An arginine on one helix of the target, a bacterial alpha/beta hydrolase, stood out at this site: both CDR1 and CDR2 of the starting nanobody reached it.

Target: MSDQTTQFAGLKAMHNSAVLLSEGGQPVVLMPGFGFTAGGQAQTMDLLLVPFAHSGYVTRLFFAQQIPGRGANWKDYRIVERNWWAPSWNHVPATLQWTKMLLAHLRAVE

Starting nanobody: AVQLQASGGGFVQPGGSLRLSCAASGFTSSISIPGWFRQAPGKEREFVSAILLPSGNTYYADSVKGRFTISRDNSKNTVYLQMNSLRAEDTATYYCAALKPDFSQLFGRNYWGQGTQVTVSS

Computed backbone of the complex, before any changes:
């Protein structure tokens, strides 16, 4: 099993509706309707995990919408033919298991 | 150094409950993501649950949502996994793991303690 296949399987176990997509020949993972907590408030939205370098970050998590009052310097991006938003959040390495990478990125809005 | 000690496994009938504990040293001054993984024979380790500290936000694998609850006791530096409505497919070795805040540490790689065996037999 390839490293990418194993890493996606972990996310699929965590969130059964996860979908592995490709952007420019690189894997990205769509997490439809993912539930998380931001500032004590329950959130549900599509998330896109980019487990490689994008937009000046070594890995990045993209959100379907900005989250007012959480995260910093939100900017929009077009990835896999959709618009996404991401806050500034550094230092989540590409060497993490993708489940851990997702959780480390969610700290940006916790 | 962070040291992890998982305990609380055992044999239980389907529908039963167990509570796993992960006692850790070195958590008290650091932001970390303590959590649980499990591995059944012939399968890869899979994510079960995690709690983001200090916020307390919890996350679960879909297969355990509504049945398992992760919690913490900061006074004892201990993380728990309450497992209810256990099923045969929950049979596995359960490992606790943590991520250090400095990004140089691999989540679970450097802090896998001995696993604790959970067996759900019909």
């Amino acid at each position: 099993m390839s490293d990418q296949t194993t890493q996606f399987a972990g996310l699929k176990a965590m969130h059964n509706s996860a979908v592995l997509l490709s952007e420019g020949g690189q894997p990205v993972v769509l997490m439809p309707g993912f539930g998380f907590t931001a500032g004590g408030q329950a959130q549900t939205m599509d998330l896109l995990l980019v487990p490689f370098a994008h937009s000046g970050y070594v890995t990045r998590l993209f959100f379907a919408q900005q989250i007012p009052g959480r995260g910093a310097n939100w900017k929009d991006y077009r990835i896999v033919e959709r618009n996404w938003w991401a806050p500034s959040w550094n230092h989540v390495p590409a060497t993490l298991q993708w489940t851990k990478m997702l959780l480390a990125h969610l700290r940006a809005v916790e | 150094a962070v040291q992890l000690q998982a305990s609380g496994g055992g044999f239980v009938q389907p529908g039963g409950s167990l509570r796993l504990s992960c006692a850790a040293s070195g958590f008290t001054s650091s932001i970390s993501i303590p959590g649980w993984f499990r591995q059944a024979p012939g399968k890869e380790r899979e994510f079960v649950s995690a709690i983001l500290l200090p916020s307390g936000n919890t996350y679960y694998a879909d297969s355990v949502k509504g049945r398992f609850t992760i919690s913490r006791d900061n006074s004892k530096n201990t993380v728990y996994l309450q497992m209810n409505s256990l099923r045969a497919e929950d049979t596995a070795t359960y490992y606790c793991a943590a991520l250090k805040p400095d990004f140089s540490q691999l989540f679970g790689r450097n802090y896998w303690g001995q696993g604790t065996q959970v067996t759900v037999s019909s």

All structures and binding outcomes here were computed, with no experiment behind them. Numbering runs sequentially along each chain, not by an antibody scheme. Mutations are always in the binder, and each design was made from the best so far, the incumbent.

The first design was I31W/A50V. I31 in CDR1 lay against that arginine, target R107, and A50 in CDR2 grazed target L103. With these mutations introduced, binding was predicted to weaken greatly. No reliable pose emerged; either larger side chain may have crowded the helix.

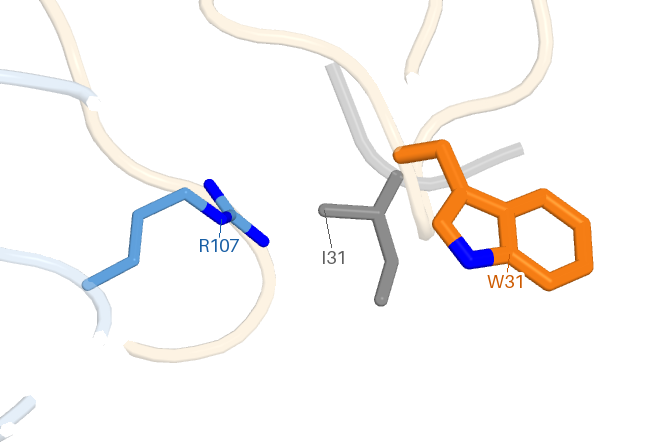
I31W beside target R107, with the old side chain gray, the new one orange and the target blue. Only one of the repeated predictions is pictured each time, with dashes for its possible hydrogen bonds; the text counts only contacts that most of the models share.

In S32T/G108P, S32 in CDR1 had brushed target R107, while G108 in CDR3 had no steady partner. The modelled variant looked neither better nor worse than the incumbent. T32 met target R107, P108 met target P93, and binder N110 and W112 reached target K100 and Q97, respectively. The added contacts brought no clear benefit, and the start stayed.

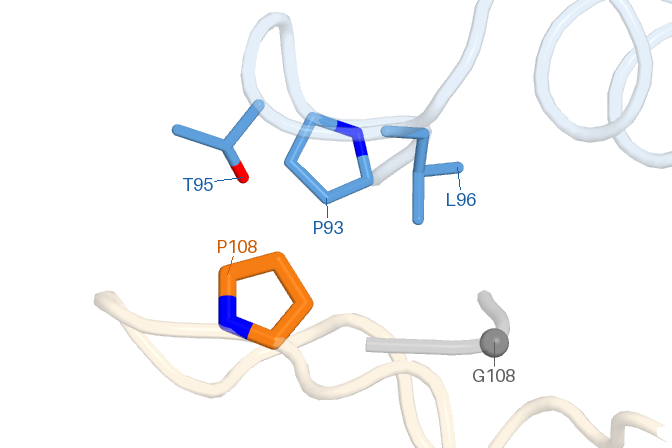
G108P with target P93, T95 and L96.

I33R/S55H changed I33, which nestled against target L103, A104 and R107, and S55 in CDR2, which hydrogen-bonded to target E110. Predicted binding was severely impaired, and the pose was uncertain. An arginine plausibly suited neither the hydrophobic patch nor the positive charge beside it.

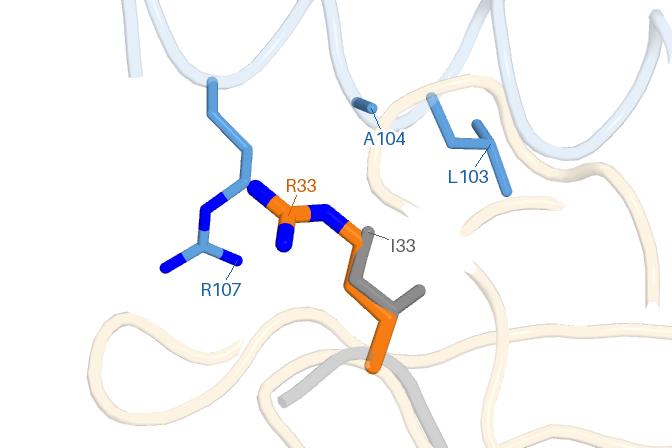
I33R with target L103, A104 and R107.

S32K/I33Y replaced the same isoleucine and the serine skimming target R107. Computed binding came out far weaker than for the incumbent. With no dependable pose, I could only suspect charge repulsion from the lysine or excess bulk from the tyrosine.

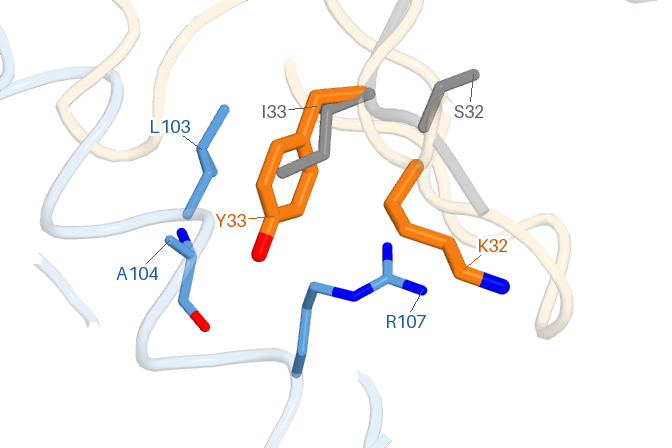
S32K/I33Y with target L103, A104 and R107.

P34E/F103L altered a CDR1 and a CDR3 residue, neither in steady contact with the target. Adding the pair was predicted to make binding much tighter, and it became the incumbent. Neither new residue held a contact either. Elsewhere, binder N110 gained a hydrogen bond to target K100, binder L52 moved from target R107 to E110, and hydrogen bonds to the target backbone at T37 and A13 were lost. These contacts did not readily explain the gain; a change in loop shape was one possibility.

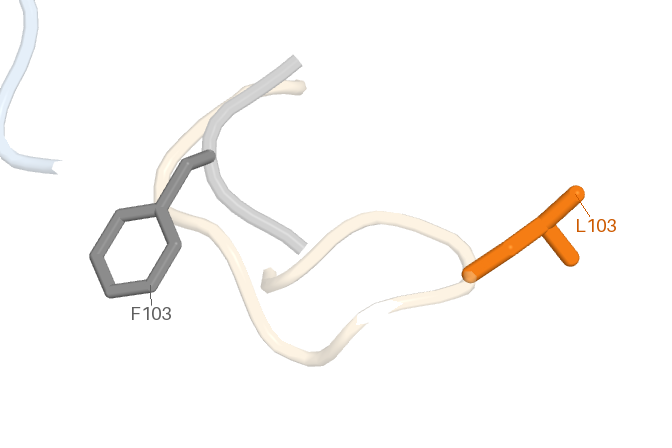
F103L in the binder, with no target residue near enough to draw.

Next came N57V/N110K. N57 in CDR2 rested on target T37, and N110 in CDR3 hydrogen-bonded to target K100. Once both were introduced, binding was expected to weaken sharply. The binder could not be placed reliably, perhaps because a hydrogen-bond acceptor facing lysine had itself become a lysine.

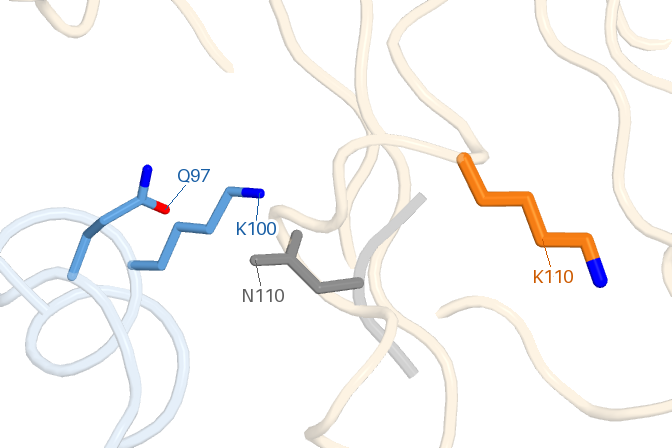
N110K with target Q97 and K100.

In L53F/L106V, L53 in CDR2 had made a backbone hydrogen bond to target R107, and L106 in CDR3 had touched target H91. The variant looked like a much worse binder in the model. F53 kept the backbone bond, but V106 had no steady contact, and binder F107 left target A104 and R107. Disturbed CDR3 packing may have contributed.

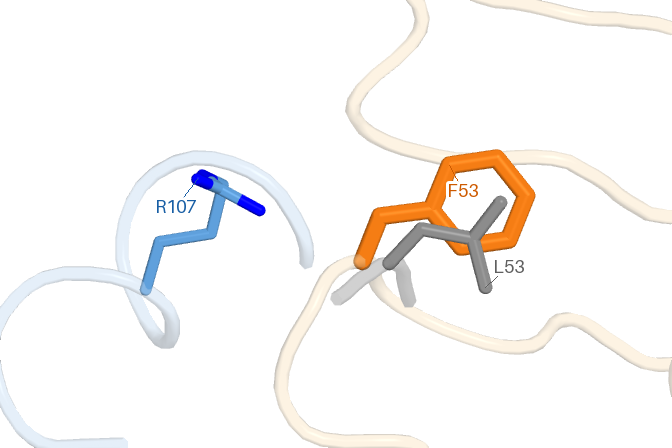
L53F with target R107.

S32D/S55D replaced two serines: S32, whose backbone now bonded to target R107, and S55, which bonded to target E110. Computed binding was badly impaired, with no trustworthy pose. Putting aspartate opposite the target's glutamate probably exchanged a hydrogen bond for repulsion.

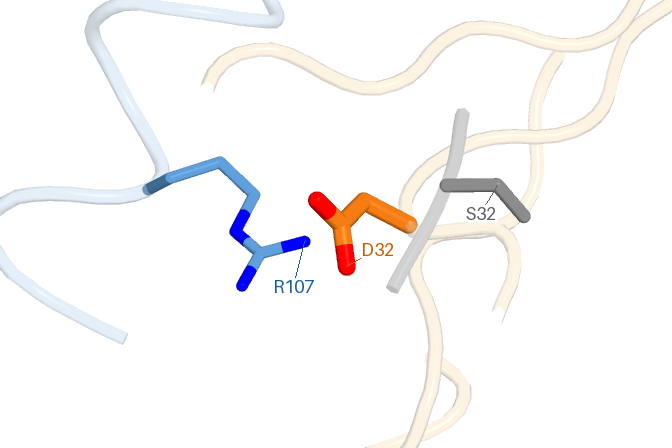
S32D with target R107.

S55K/Y59S changed that partner of target E110 along with Y59 in CDR2, which lay against target F34, F36, L103 and L106. Predicted binding came out far weaker, and no convincing complex formed. Lysine could in principle pair with glutamate, so I suspected mainly the loss of the ring covering that hydrophobic cluster.

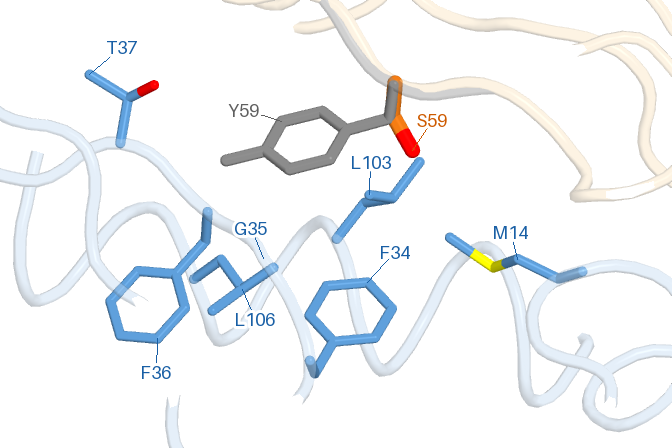
Y59S with target residues including F34, F36, L103 and L106.

L106N/F107Y lay wholly in CDR3, where L106 touched target H91 and F107 contacted target W89, V92, A104 and R107. Adding it was expected to make binding weaker. N106 only grazed target P93, and Y107 had no steady partner. Hydrophobic contact seemed to have been given up with little in return.

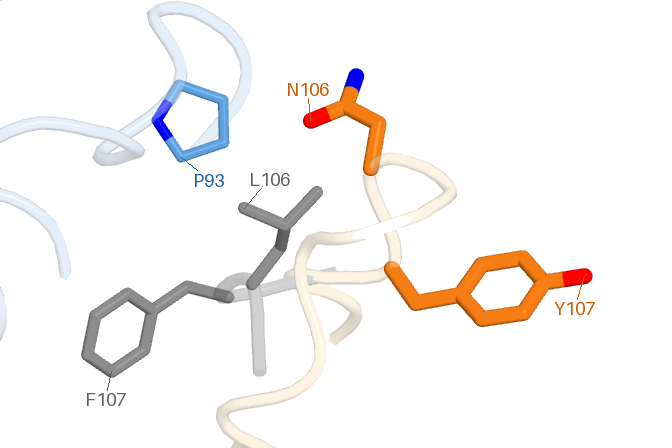
L106N/F107Y with target P93.

L99I/F107S changed the same phenylalanine plus L99 in CDR3, which leaned on target L96. With these introduced, binding was predicted to weaken greatly. I99 now met target K100, S107 met target P93, and binder L52 lost target E110. The loop may have settled less favorably, though neither mutation could be blamed alone.

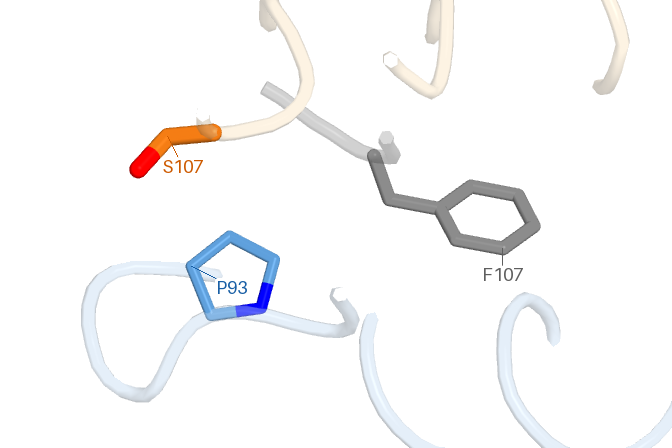
F107S with target P93.

In L52T/Y59H, both in CDR2, L52 had rested on target E110 and Y59 on the cluster around target F34 and F36. The modelled variant looked like a far worse binder and had no settled pose. Both replacements were smaller and more polar, so lost hydrophobic burial was a reasonable guess.

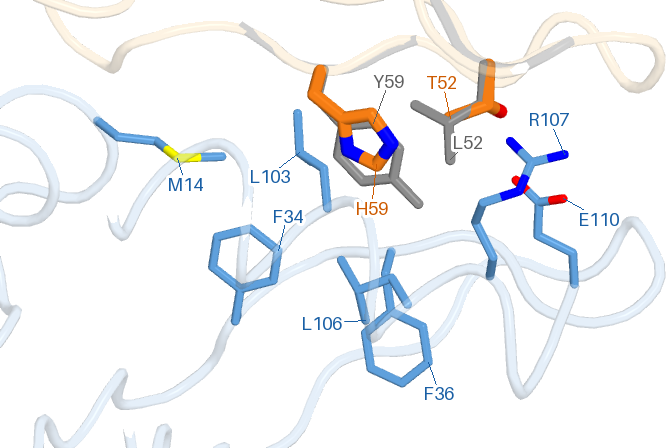
L52T/Y59H with target residues including F34, F36, L103 and E110.

P54E/N110Y replaced a CDR2 proline that brushed target R107 and the asparagine bonded to target K100. Predicted binding was heavily impaired. The pose was unresolved, but tyrosine may have been too large to reproduce the asparagine's hydrogen bond.

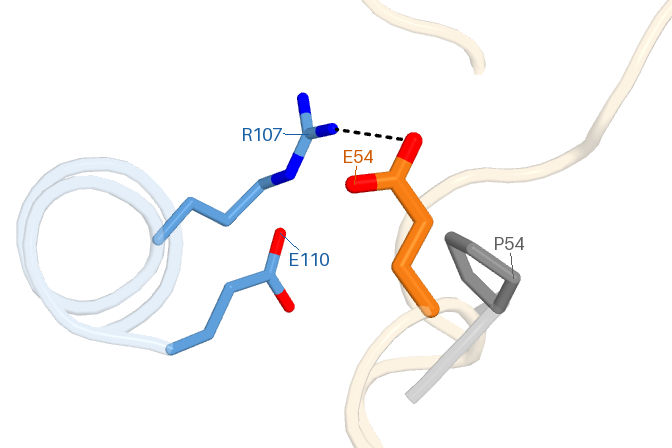
P54E with target R107 and E110.

P54K/F107E changed that proline near target R107 and the phenylalanine lying on target W89, V92, A104 and R107. Computed binding came out stronger, making this the incumbent. K54 lay against target E110, while E107 had no steady contact. Binder S55 added a backbone hydrogen bond to target E110, and binder N57 regained its bond to the backbone of target T37. Binder S32 and L53 lost their backbone bonds to target R107, though S32 now packed there. Lysine beside glutamate plausibly helped, but the mutations were not tested separately.

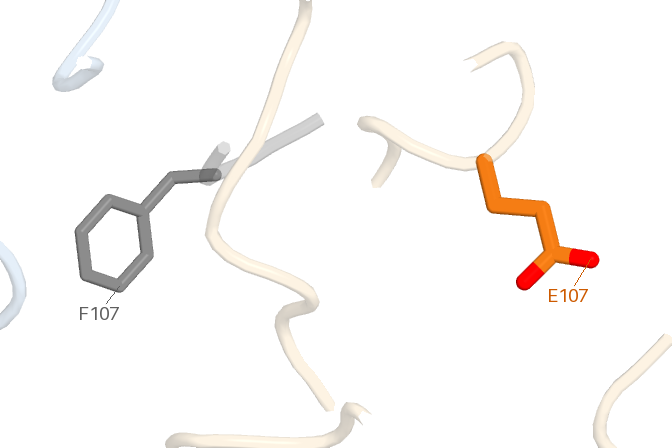
F107E in the binder, with no target residue within drawing range.

In S32I/L103V, S32 had sat against target R107, and the binder's L103 had no steady partner. Adding the pair was predicted to leave binding about the same, so it was not kept. I32 still met target R107 and V103 remained out of contact, suggesting some tolerance at both positions.

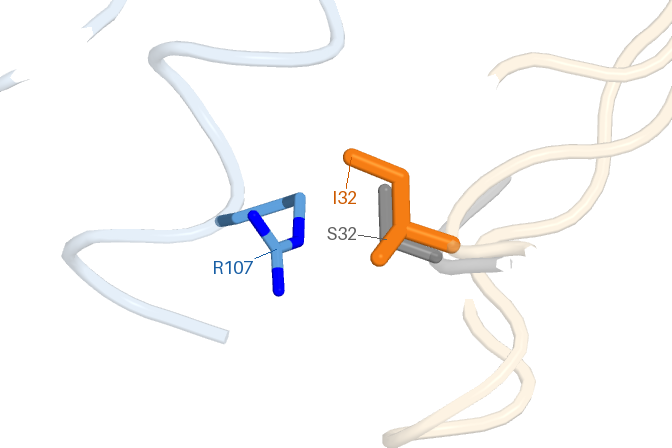
S32I with target R107.

I33W/L99R replaced I33, on target L103, A104 and R107, and L99, on target L96. With both introduced, binding was expected to weaken drastically, and no credible pose appeared. Tryptophan may have overfilled the space against the helix, or arginine may have been repelled by target K100.

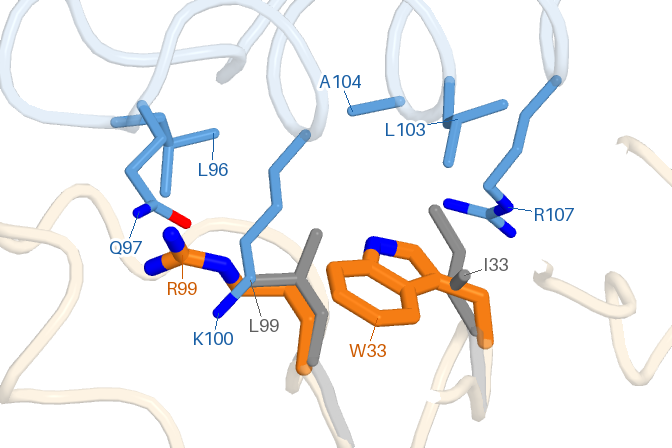
I33W/L99R with target residues including L96, K100, L103 and R107.

The best design overall was P34E/P54K/F103L/F107E, with a confidently modelled interface and far better predicted binding than the start.

Final nanobody: AVQLQASGGGFVQPGGSLRLSCAASGFTSSISIEGWFRQAPGKEREFVSAILLKSGNTYYADSVKGRFTISRDNSKNTVYLQMNSLRAEDTATYYCAALKPDLSQLEGRNYWGQGTQVTVSS

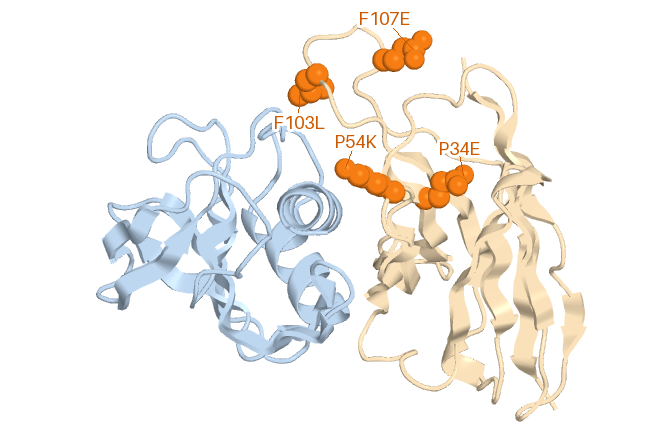
The whole final complex, with the target pale blue, the binder pale orange and side chains that differ from the start as orange spheres.

For this target, the predictions favored hydrophobic cover around its L103: a compact aliphatic residue at binder position 33, tyrosine at 59 reaching target F34 and F36, and the framework's F47 alongside. Around that core they favored binder S55 and K54 at target E110, binder N110 hydrogen-bonding to target K100, and binder L99 on target L96. Binder N57 and D62 added hydrogen bonds to the target backbone, though D62, like F47, was never varied. Binder E34 and L103 were favored as a pair despite making no steady contact.

Binder position 32 tolerated threonine and isoleucine, and the ring at 107 was dispensable in the presence of K54. The predictions disfavored designs with bulky residues at binder positions 31 or 33, charge at 32, or replacements for S55, Y59, L99 or N110. Since every mutation came with a partner, those warnings were firmest where different pairings agreed, as at I33 and S55.